# A minibinder for a zinc finger CGNR domain-containing protein

The target is a zinc finger CGNR domain-containing protein from Pseudonocardiaceae.

Target sequence: MTTGLVRTLGGVNTDASLVVEFLNTVNVERGTDLLDELESWQRWARDHRLRADTPATARETRDALRAAIGDPRLPRLGLRAPAEIVLGAEGPLLVSETVCEAVLAASTRLTVLGEWIRLKICPADDCLWAFYDESRNRSRTWCSMRACGNREKARAWRARTADVST

Starting binder sequence: MKKLSKKELKEKLFKEKMSDLLDELKSDKLEIKRTKKKIKKVKNSPKKDPKRLKKLKKQLKSLYKQEEDAKKEIVDAIKDYKN

In silico complex, binder last:
Amino acid sequence: MTTGLVRTLGGVNTDASLVVEFLNTVNVERGTDLLDELESWQRWARDHRLRADTPATARETRDALRAAIGDPRLPRLGLRAPAEIVLGAEGPLLVSETVCEAVLAASTRLTVLGEWIRLKICPADDCLWAFYDESRNRSRTWCSMRACGNREKARAWRARTADVST
Amino acid sequence: MKKLSKKELKEKLFKEKMSDLLDELKSDKLEIKRTKKKIKKVKNSPKKDPKRLKKLKKQLKSLYKQEEDAKKEIVDAIKDYKN
């Protein structure tokens, strides 16, 4: 397997999916924020097999990353977070036990691969959905959220069948 | 990993990519329709709001371009698969 460039055989990009799903814990169209409900946030983390950060820490991280990829409502204040590296059997690894650790590690890997630019915010002011632009020329501006009911169901279906993947 | 032949794996990946591309095209068509509806509402309102109308017309133009690019990506994916 080459250095993280191999996508799963099910077509799922795990790092991009995790980051996008985290950034979309707020839903501007519906006016909801999963981080406002502790039990829902904790369940989200468990469903991803990660330990939940406090909502305040998660919100700080989410908002910083959303601002970095173009959310016009949020100030670009940056983010500093410590990272822990452990030496694993296949080489050094970023510790990714909490949601924020995992999201920042995934974001860092995407950046190293030159794929961070594909993370975008839909510019419609009643939308602002985070998405990962998979187009060849990286030219998508508008998300596919209104068809995304189908797309989210399809991604969830592929995730449930990911026992086929690496 | 499932024990698929090389040909079966190639076909599965193509079908998944095609499904994603078709969903994106469908989304572009839906957003074009929704944007046209918003333009009609602004034109029919007493206020008119010319700044909002101009913004929505720019959005519609950008969405048509995105729809055309999505169609091109579908064609290119088919060509790549048959290559």

All structures and effects on binding described here come from computation, not experiment.

## The two helices and the target's loops

Were the starting binder, the initial reference, to take on Glu24 to Ala, Arg34 to Trp and Glu73 to Leu, the predicted result would be a loss of binding. In the reference, Glu24 and Arg34 of helix 1 form salt bridges with target Arg140 and Asp126, while Glu73 of helix 2 hydrogen-bonds to the backbone of target Arg136. The hydrophobic replacements cannot supply these polar bonds, which may explain why the mutant cannot be placed reliably on the target. The edits are dropped.

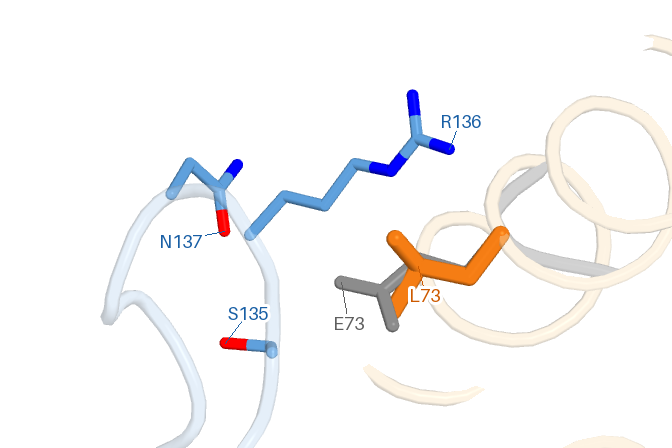
Glu73 to Leu near target Ser135 and Arg136, overlaid on the reference pose, with the old side chain gray, the new one orange and target residues blue. In every panel, a dashed line is a polar contact in that particular model; only those that persist from model to model count as bonds in the text.

The complex formed with the mutant bearing Leu13 to Glu, Lys36 to Gln and Pro50 to Leu is likely no different in strength from the reference complex. None of these positions makes lasting contact with the target before or after, which probably explains their tolerance. The reference stands.

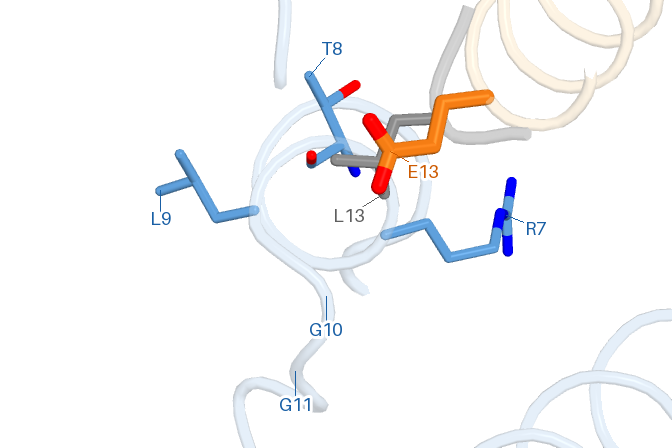
Leu13 to Glu, shown with target residues Arg7 to Gly11.

Set against the reference, the Glu31 to His mutant outperforms it in predicted binding. Glu31, on helix 1, forms a salt bridge with target Arg146. In a shifted pose, His31 instead lies against target Trp142 and Met145 and hydrogen-bonds to the backbone of Cys143. A ring that can both pack and hydrogen-bond appears to suit this partly hydrophobic surface. Binder Asp20 takes over the pairing with target Arg146, while Glu73 loses its contacts with target Ser135 and Arg136. This mutant becomes the reference.

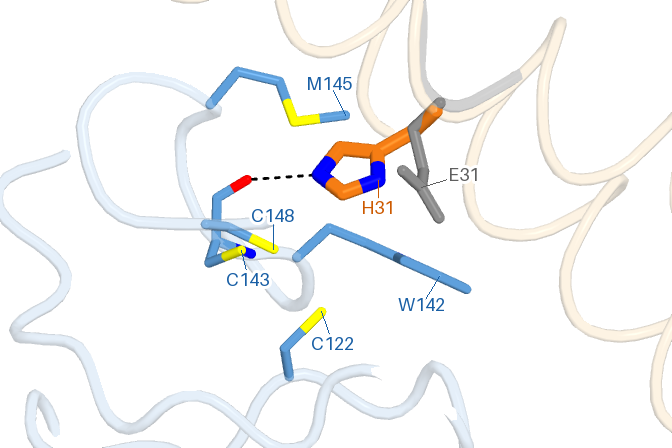
Glu31 to His near target Trp142, Cys143 and Met145, with the old binder overlaid on the new pose.

In comparison to the reference, the mutant carrying Glu16 to Arg, Lys38 to Arg and Ser62 to Ala shows a loss of predicted affinity. Position 16 stays off the interface, Arg38 preserves the salt bridge to target Asp126, and Ala62 rests on target Trp142, which the serine only grazes in this reference. Binder His31 loses its packing against target Met145. That may contribute, but the contacts at the edited positions offer no clear explanation. The edits are discarded.

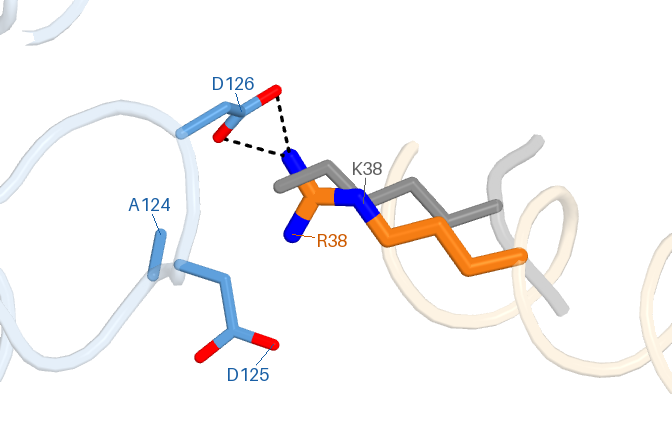
Lys38 to Arg beside target Ala124, Asp125 and Asp126.

## Around target Arg136, Arg140 and Arg146

Introducing Glu24 to Asn and Ala77 to Asp would be expected to improve binding. Asn24 still lies against target Arg140 but gives up the salt bridge. On helix 2, Asp77 pairs with target Arg136, where alanine made no lasting contact. Binder Glu73 and Asp80 also regain their hold on that arginine, although Asp20 releases target Arg146. A cluster of carboxylates around Arg136 is a plausible source of the gain, but neither edit is tested alone. Both enter the reference.

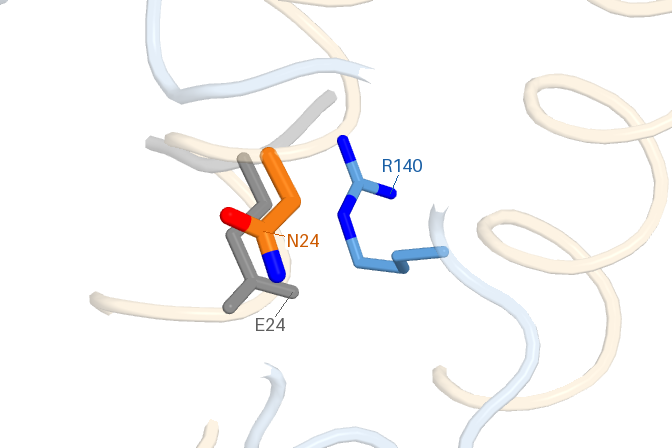
Glu24 to Asn beside target Arg140.

With Gln66 to Glu, Glu73 to His and Asp76 to Trp, the complex is likely much looser than with the reference. Glu66 keeps the glutamine's hydrogen bonds to the backbone of target Thr141 and Trp142 and adds a salt bridge to Arg140. His73, however, only brushes target Arg136, and Trp76 packs against it in place of a hydrogen bond. The pose moves, and binder Asp80 loses target Arg136 as Asp20 regains Arg146. Thinning the acidic cluster may outweigh the new salt bridges. The reference is unchanged.

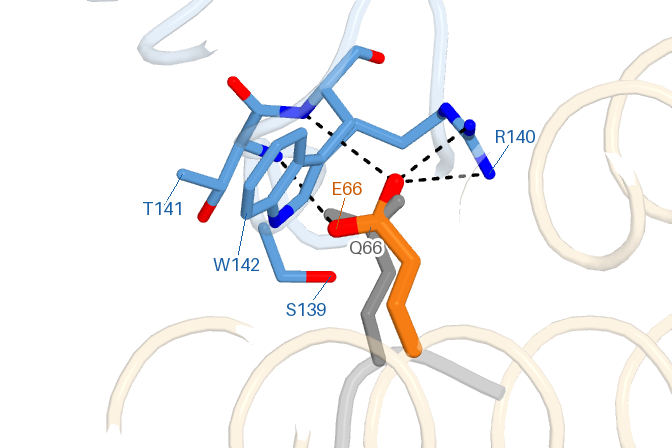
Gln66 to Glu near target Arg140, Thr141 and Trp142.

The mutant with Asp20 to Ser and Asp76 to Glu matches the reference in modelled binding. Neither residue at position 20 holds the target here. The longer Glu76 forms a salt bridge with target Arg136, replacing a hydrogen bond that involves the backbone. Another ion pair may add little to an arginine already surrounded by acids. Neither edit is kept.

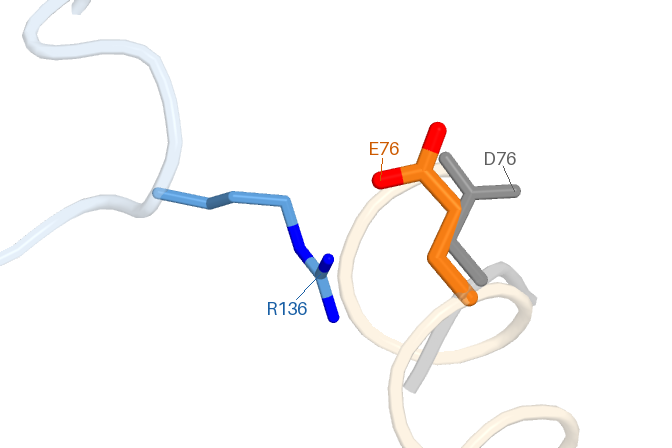
Asp76 to Glu beside target Arg136.

Relative to the reference, the mutant carrying Asp23 to Tyr, Asp69 to Asn and Asp76 to Glu gains predicted affinity. Tyr23, on helix 1, lies against target Arg146, whereas the aspartate had no stable partner. Position 69 just grazes target Ser139 in either form, and Glu76 now packs against target Arg136. An aromatic ring is a good partner for arginine's flat guanidinium group, so Tyr23 is a plausible contributor, though its effect is not isolated. All three edits are carried forward.

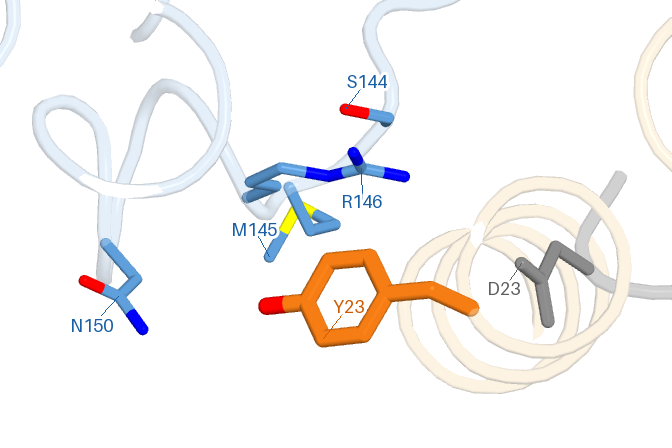
Asp23 to Tyr near target Ser144, Met145 and Arg146.

Were the binder to take on Glu73 to Asp, no change in binding would be expected. The shorter side chain still packs against target Arg136 but loses the hydrogen bond to its backbone and the contact with Ser135. Retaining the negative charge may matter more than these details. Glu73 stays.

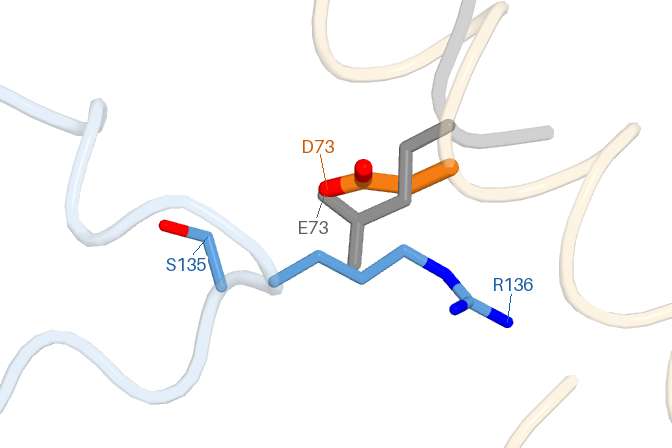
Glu73 to Asp beside target Ser135 and Arg136.

## Along target residues 134 to 146

The complex formed with the Ser27 to Lys mutant is likely far looser than with the reference. Ser27, on helix 1, sits against target Ser144 and Met145 and hydrogen-bonds to the backbone from Cys143 to Met145. Lys27 retains only a glancing contact with Cys143. The pose shifts, costing binder Ser62 its hydrogen bond to target Trp142 and binder Glu76 its packing on target Arg136. The site seems to fit a small hydroxyl group too closely to admit a long, charged side chain. Ser27 is retained.

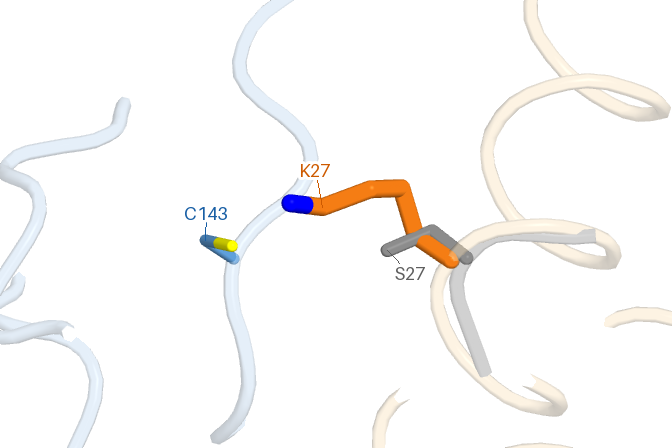
Ser27 to Lys near target Cys143, with the old binder overlaid on the new pose.

Against the reference, the mutant with Lys17 to Arg and Glu73 to Asp comes out level in predicted binding. Lys17 lies near the like charge of target Arg136, whereas Arg17 hydrogen-bonds to the backbone of target Glu134. In the altered pose, Asp73 keeps the hydrogen bond to the target Arg136 backbone, and binder Asn69 gains one to target Ser139. The extra bonds bring no evident benefit, and the edits are left out.

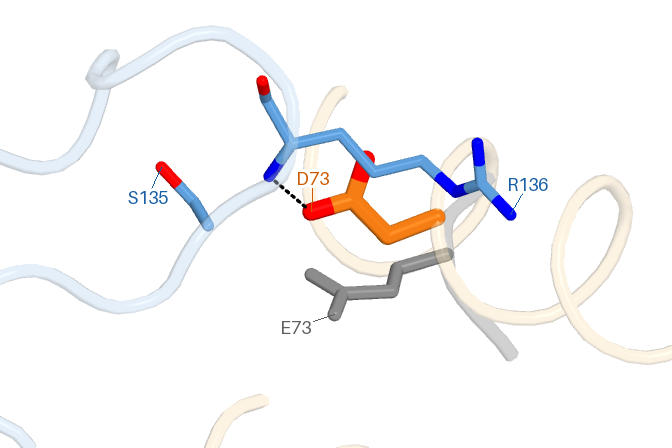
Glu73 to Asp, from the double mutant, beside target Ser135 and Arg136.

Compared with the reference, the binder carrying Tyr23 to His shows essentially unchanged predicted affinity. Histidine preserves the packing against target Arg146 and adds a hydrogen bond to the backbone of Ser144, perhaps offsetting its smaller ring. The reference keeps Tyr23.

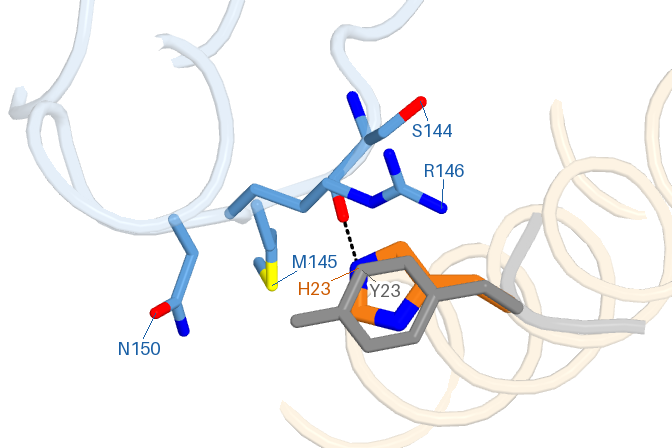
Tyr23 to His near target Ser144, Met145 and Arg146.

Making the Asp20 to Ser edit alone would leave predicted binding about the same. In the current reference, Asp20 again pairs with target Arg146, and serine gives up this contact. The salt bridge comes and goes between designs and appears to contribute little. The edit is not adopted.

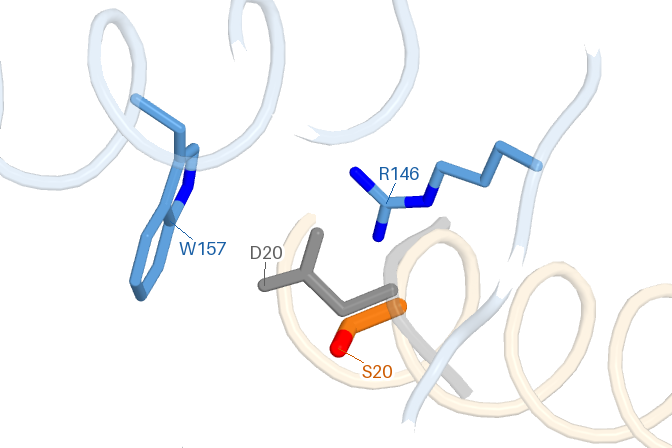
Asp20 to Ser, shown with target Arg146 and Trp157.

The complex with the mutant bearing Asp20 to Ser, Tyr23 to His and Ala70 to Thr is likely tighter than with the reference. The pose shifts, leaving Ser20 at the fringe of target Arg146, while His23 rests on target Ser144 and hydrogen-bonds to its backbone. On helix 2, Thr70 hydrogen-bonds to target Arg140, which alanine scarcely reaches. The first two edits are each neutral alone, making the threonine hydroxyl a reasonable explanation, although the gain could require the combination. This mutant becomes the reference.

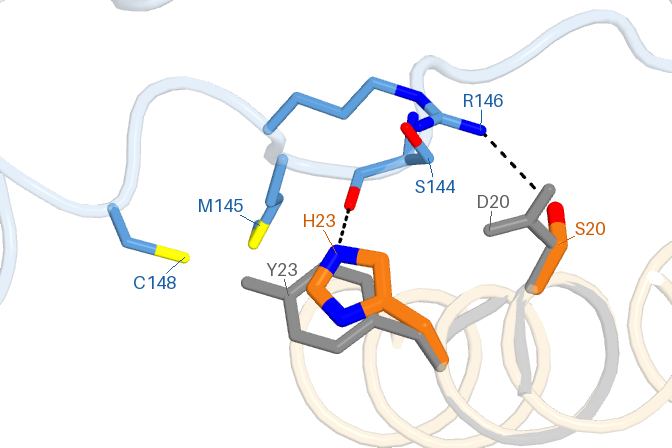
Tyr23 to His and Asp20 to Ser near target Ser144, Met145 and Arg146, with the old binder overlaid on the new pose.

## The rim and centre of the interface

The mutant with Leu4 to Glu and Ser20 to Ala equals the reference in computed binding. Position 4 lies in the binder's N-terminal loop and has no lasting target contact, and Ala20 loses only a marginal one with target Arg146. Neither position seems to support the interface, and the reference stands.

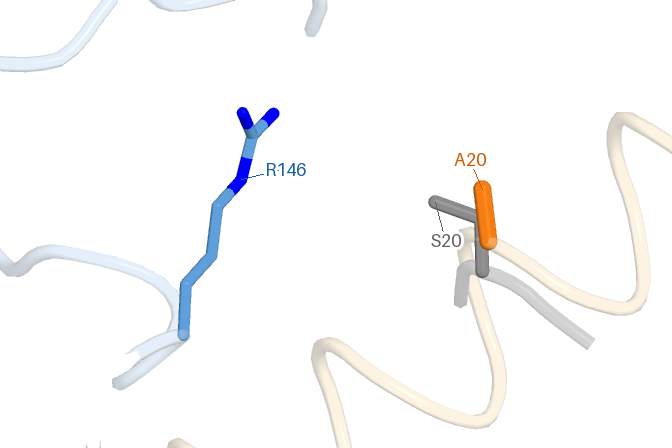
Ser20 to Ala near target Arg146.

In comparison to the reference, the mutant carrying Glu16 to Tyr, Lys38 to Tyr and Gln66 to Lys shows a large loss of predicted affinity. No dependable pose emerges, so only the old contacts can be read. Glu16 has none, Lys38 pairs with target Asp125 and Asp126, and Gln66 packs against target Arg140 and Trp142 while bonding to the backbone of Thr141 and Trp142. Tyrosine cannot form those salt bridges, and Lys66 would bring a positive charge beside Arg140. Either could contribute, and the edits are dropped.

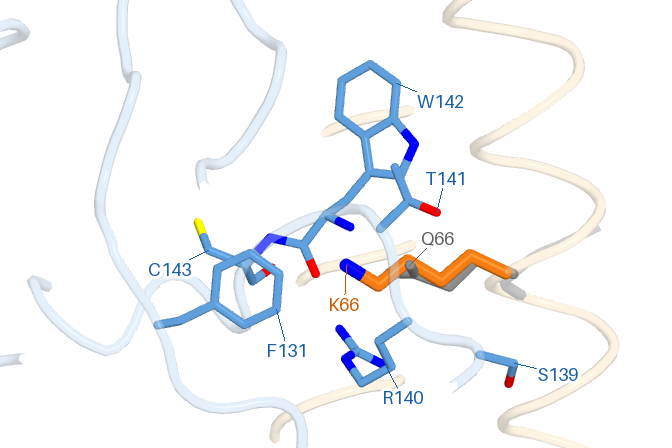
Gln66 to Lys near target Arg140, Thr141 and Trp142, overlaid on the reference pose.

Were the binder to take on His23 to Asp and Ser27 to Asn, the expected result would be a large loss of binding. Asp23 leaves target Ser144 and only skims Lys153. Asn27 still packs against and hydrogen-bonds to target Ser144, but loses the serine's bonds along the Cys143 to Met145 backbone. The pose moves, and binder Lys38 releases target Asp125. As with lysine, a larger residue at position 27 may fit poorly, though losing the His23 ring may also matter. Neither edit is kept.

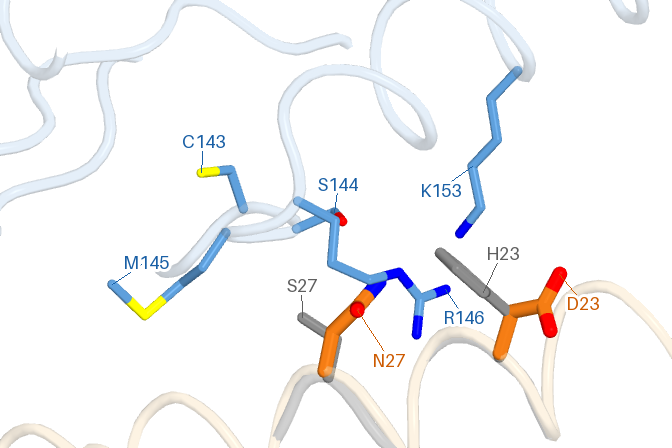
Ser27 to Asn and His23 to Asp near target Cys143 to Arg146 and Lys153, with the old binder overlaid on the new pose.

The complex formed with the Glu73 to Arg mutant is likely much looser than with the reference. Arg73 still packs against target Arg136, but loses the backbone hydrogen bond and sets one positive charge beside another. Binder Asp77 and Asp80 both lose their salt bridges to Arg136. Since aspartate is tolerated at position 73, charge reversal is the probable cause, perhaps compounded by arginine's bulk. Glu73 is retained.

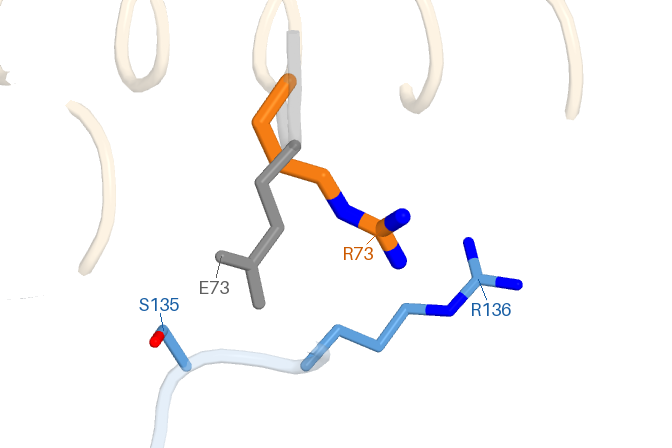
Glu73 to Arg beside target Ser135 and Arg136.

## The complete interface

The best design overall is the reference established by Asp20 to Ser, Tyr23 to His and Ala70 to Thr. It differs from the start at Ser20, His23, Asn24, His31, Asn69, Thr70, Glu76 and Asp77. Its interface is modelled with confidence, and its predicted binding is far stronger than that of the starting binder.

Final binder sequence: MKKLSKKELKEKLFKEKMSSLLHNLKSDKLHIKRTKKKIKKVKNSPKKDPKRLKKLKKQLKSLYKQEENTKKEIVEDIKDYKN

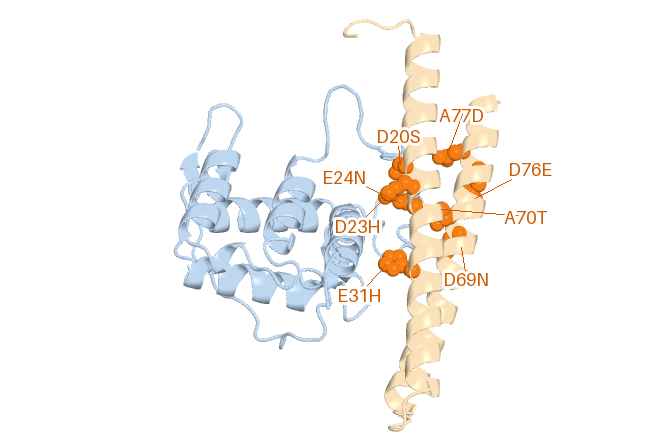
The final complex, with the target pale blue, the binder pale orange and side chains that differ from the start as orange spheres.

On helix 1, the predictions favor a small serine at position 27, bonding to the backbone of target Cys143 to Met145, and a histidine at 31, packing against target Trp142 and Met145. Position 23 appears to suit a ring, either histidine or tyrosine. Binder Lys38, together with Arg52 on helix 2, supplies positive charge to the target's acidic Asp125 and Asp126 patch.

On helix 2, they favor acids at positions 73, 76, 77 and 80 around target Arg136, with either glutamate or aspartate at 73. The favored design also surrounds target Arg140 with polar groups from Asn24, Asp28, Gln66 and Thr70, and contacts target Trp142 through Gln59, Ser62, Leu63 and Gln66. Several of these residues are never varied alone, so their roles are inferred from the modelled contacts.

The predictions argue most clearly against a long side chain at position 27 and a positive charge at 73. Stripping acids from around target Arg136 or replacing Gln66 also looks unfavorable, although that evidence comes from combined edits. Little is expected from edits away from the interface or from a salt bridge between binder position 20 and target Arg146.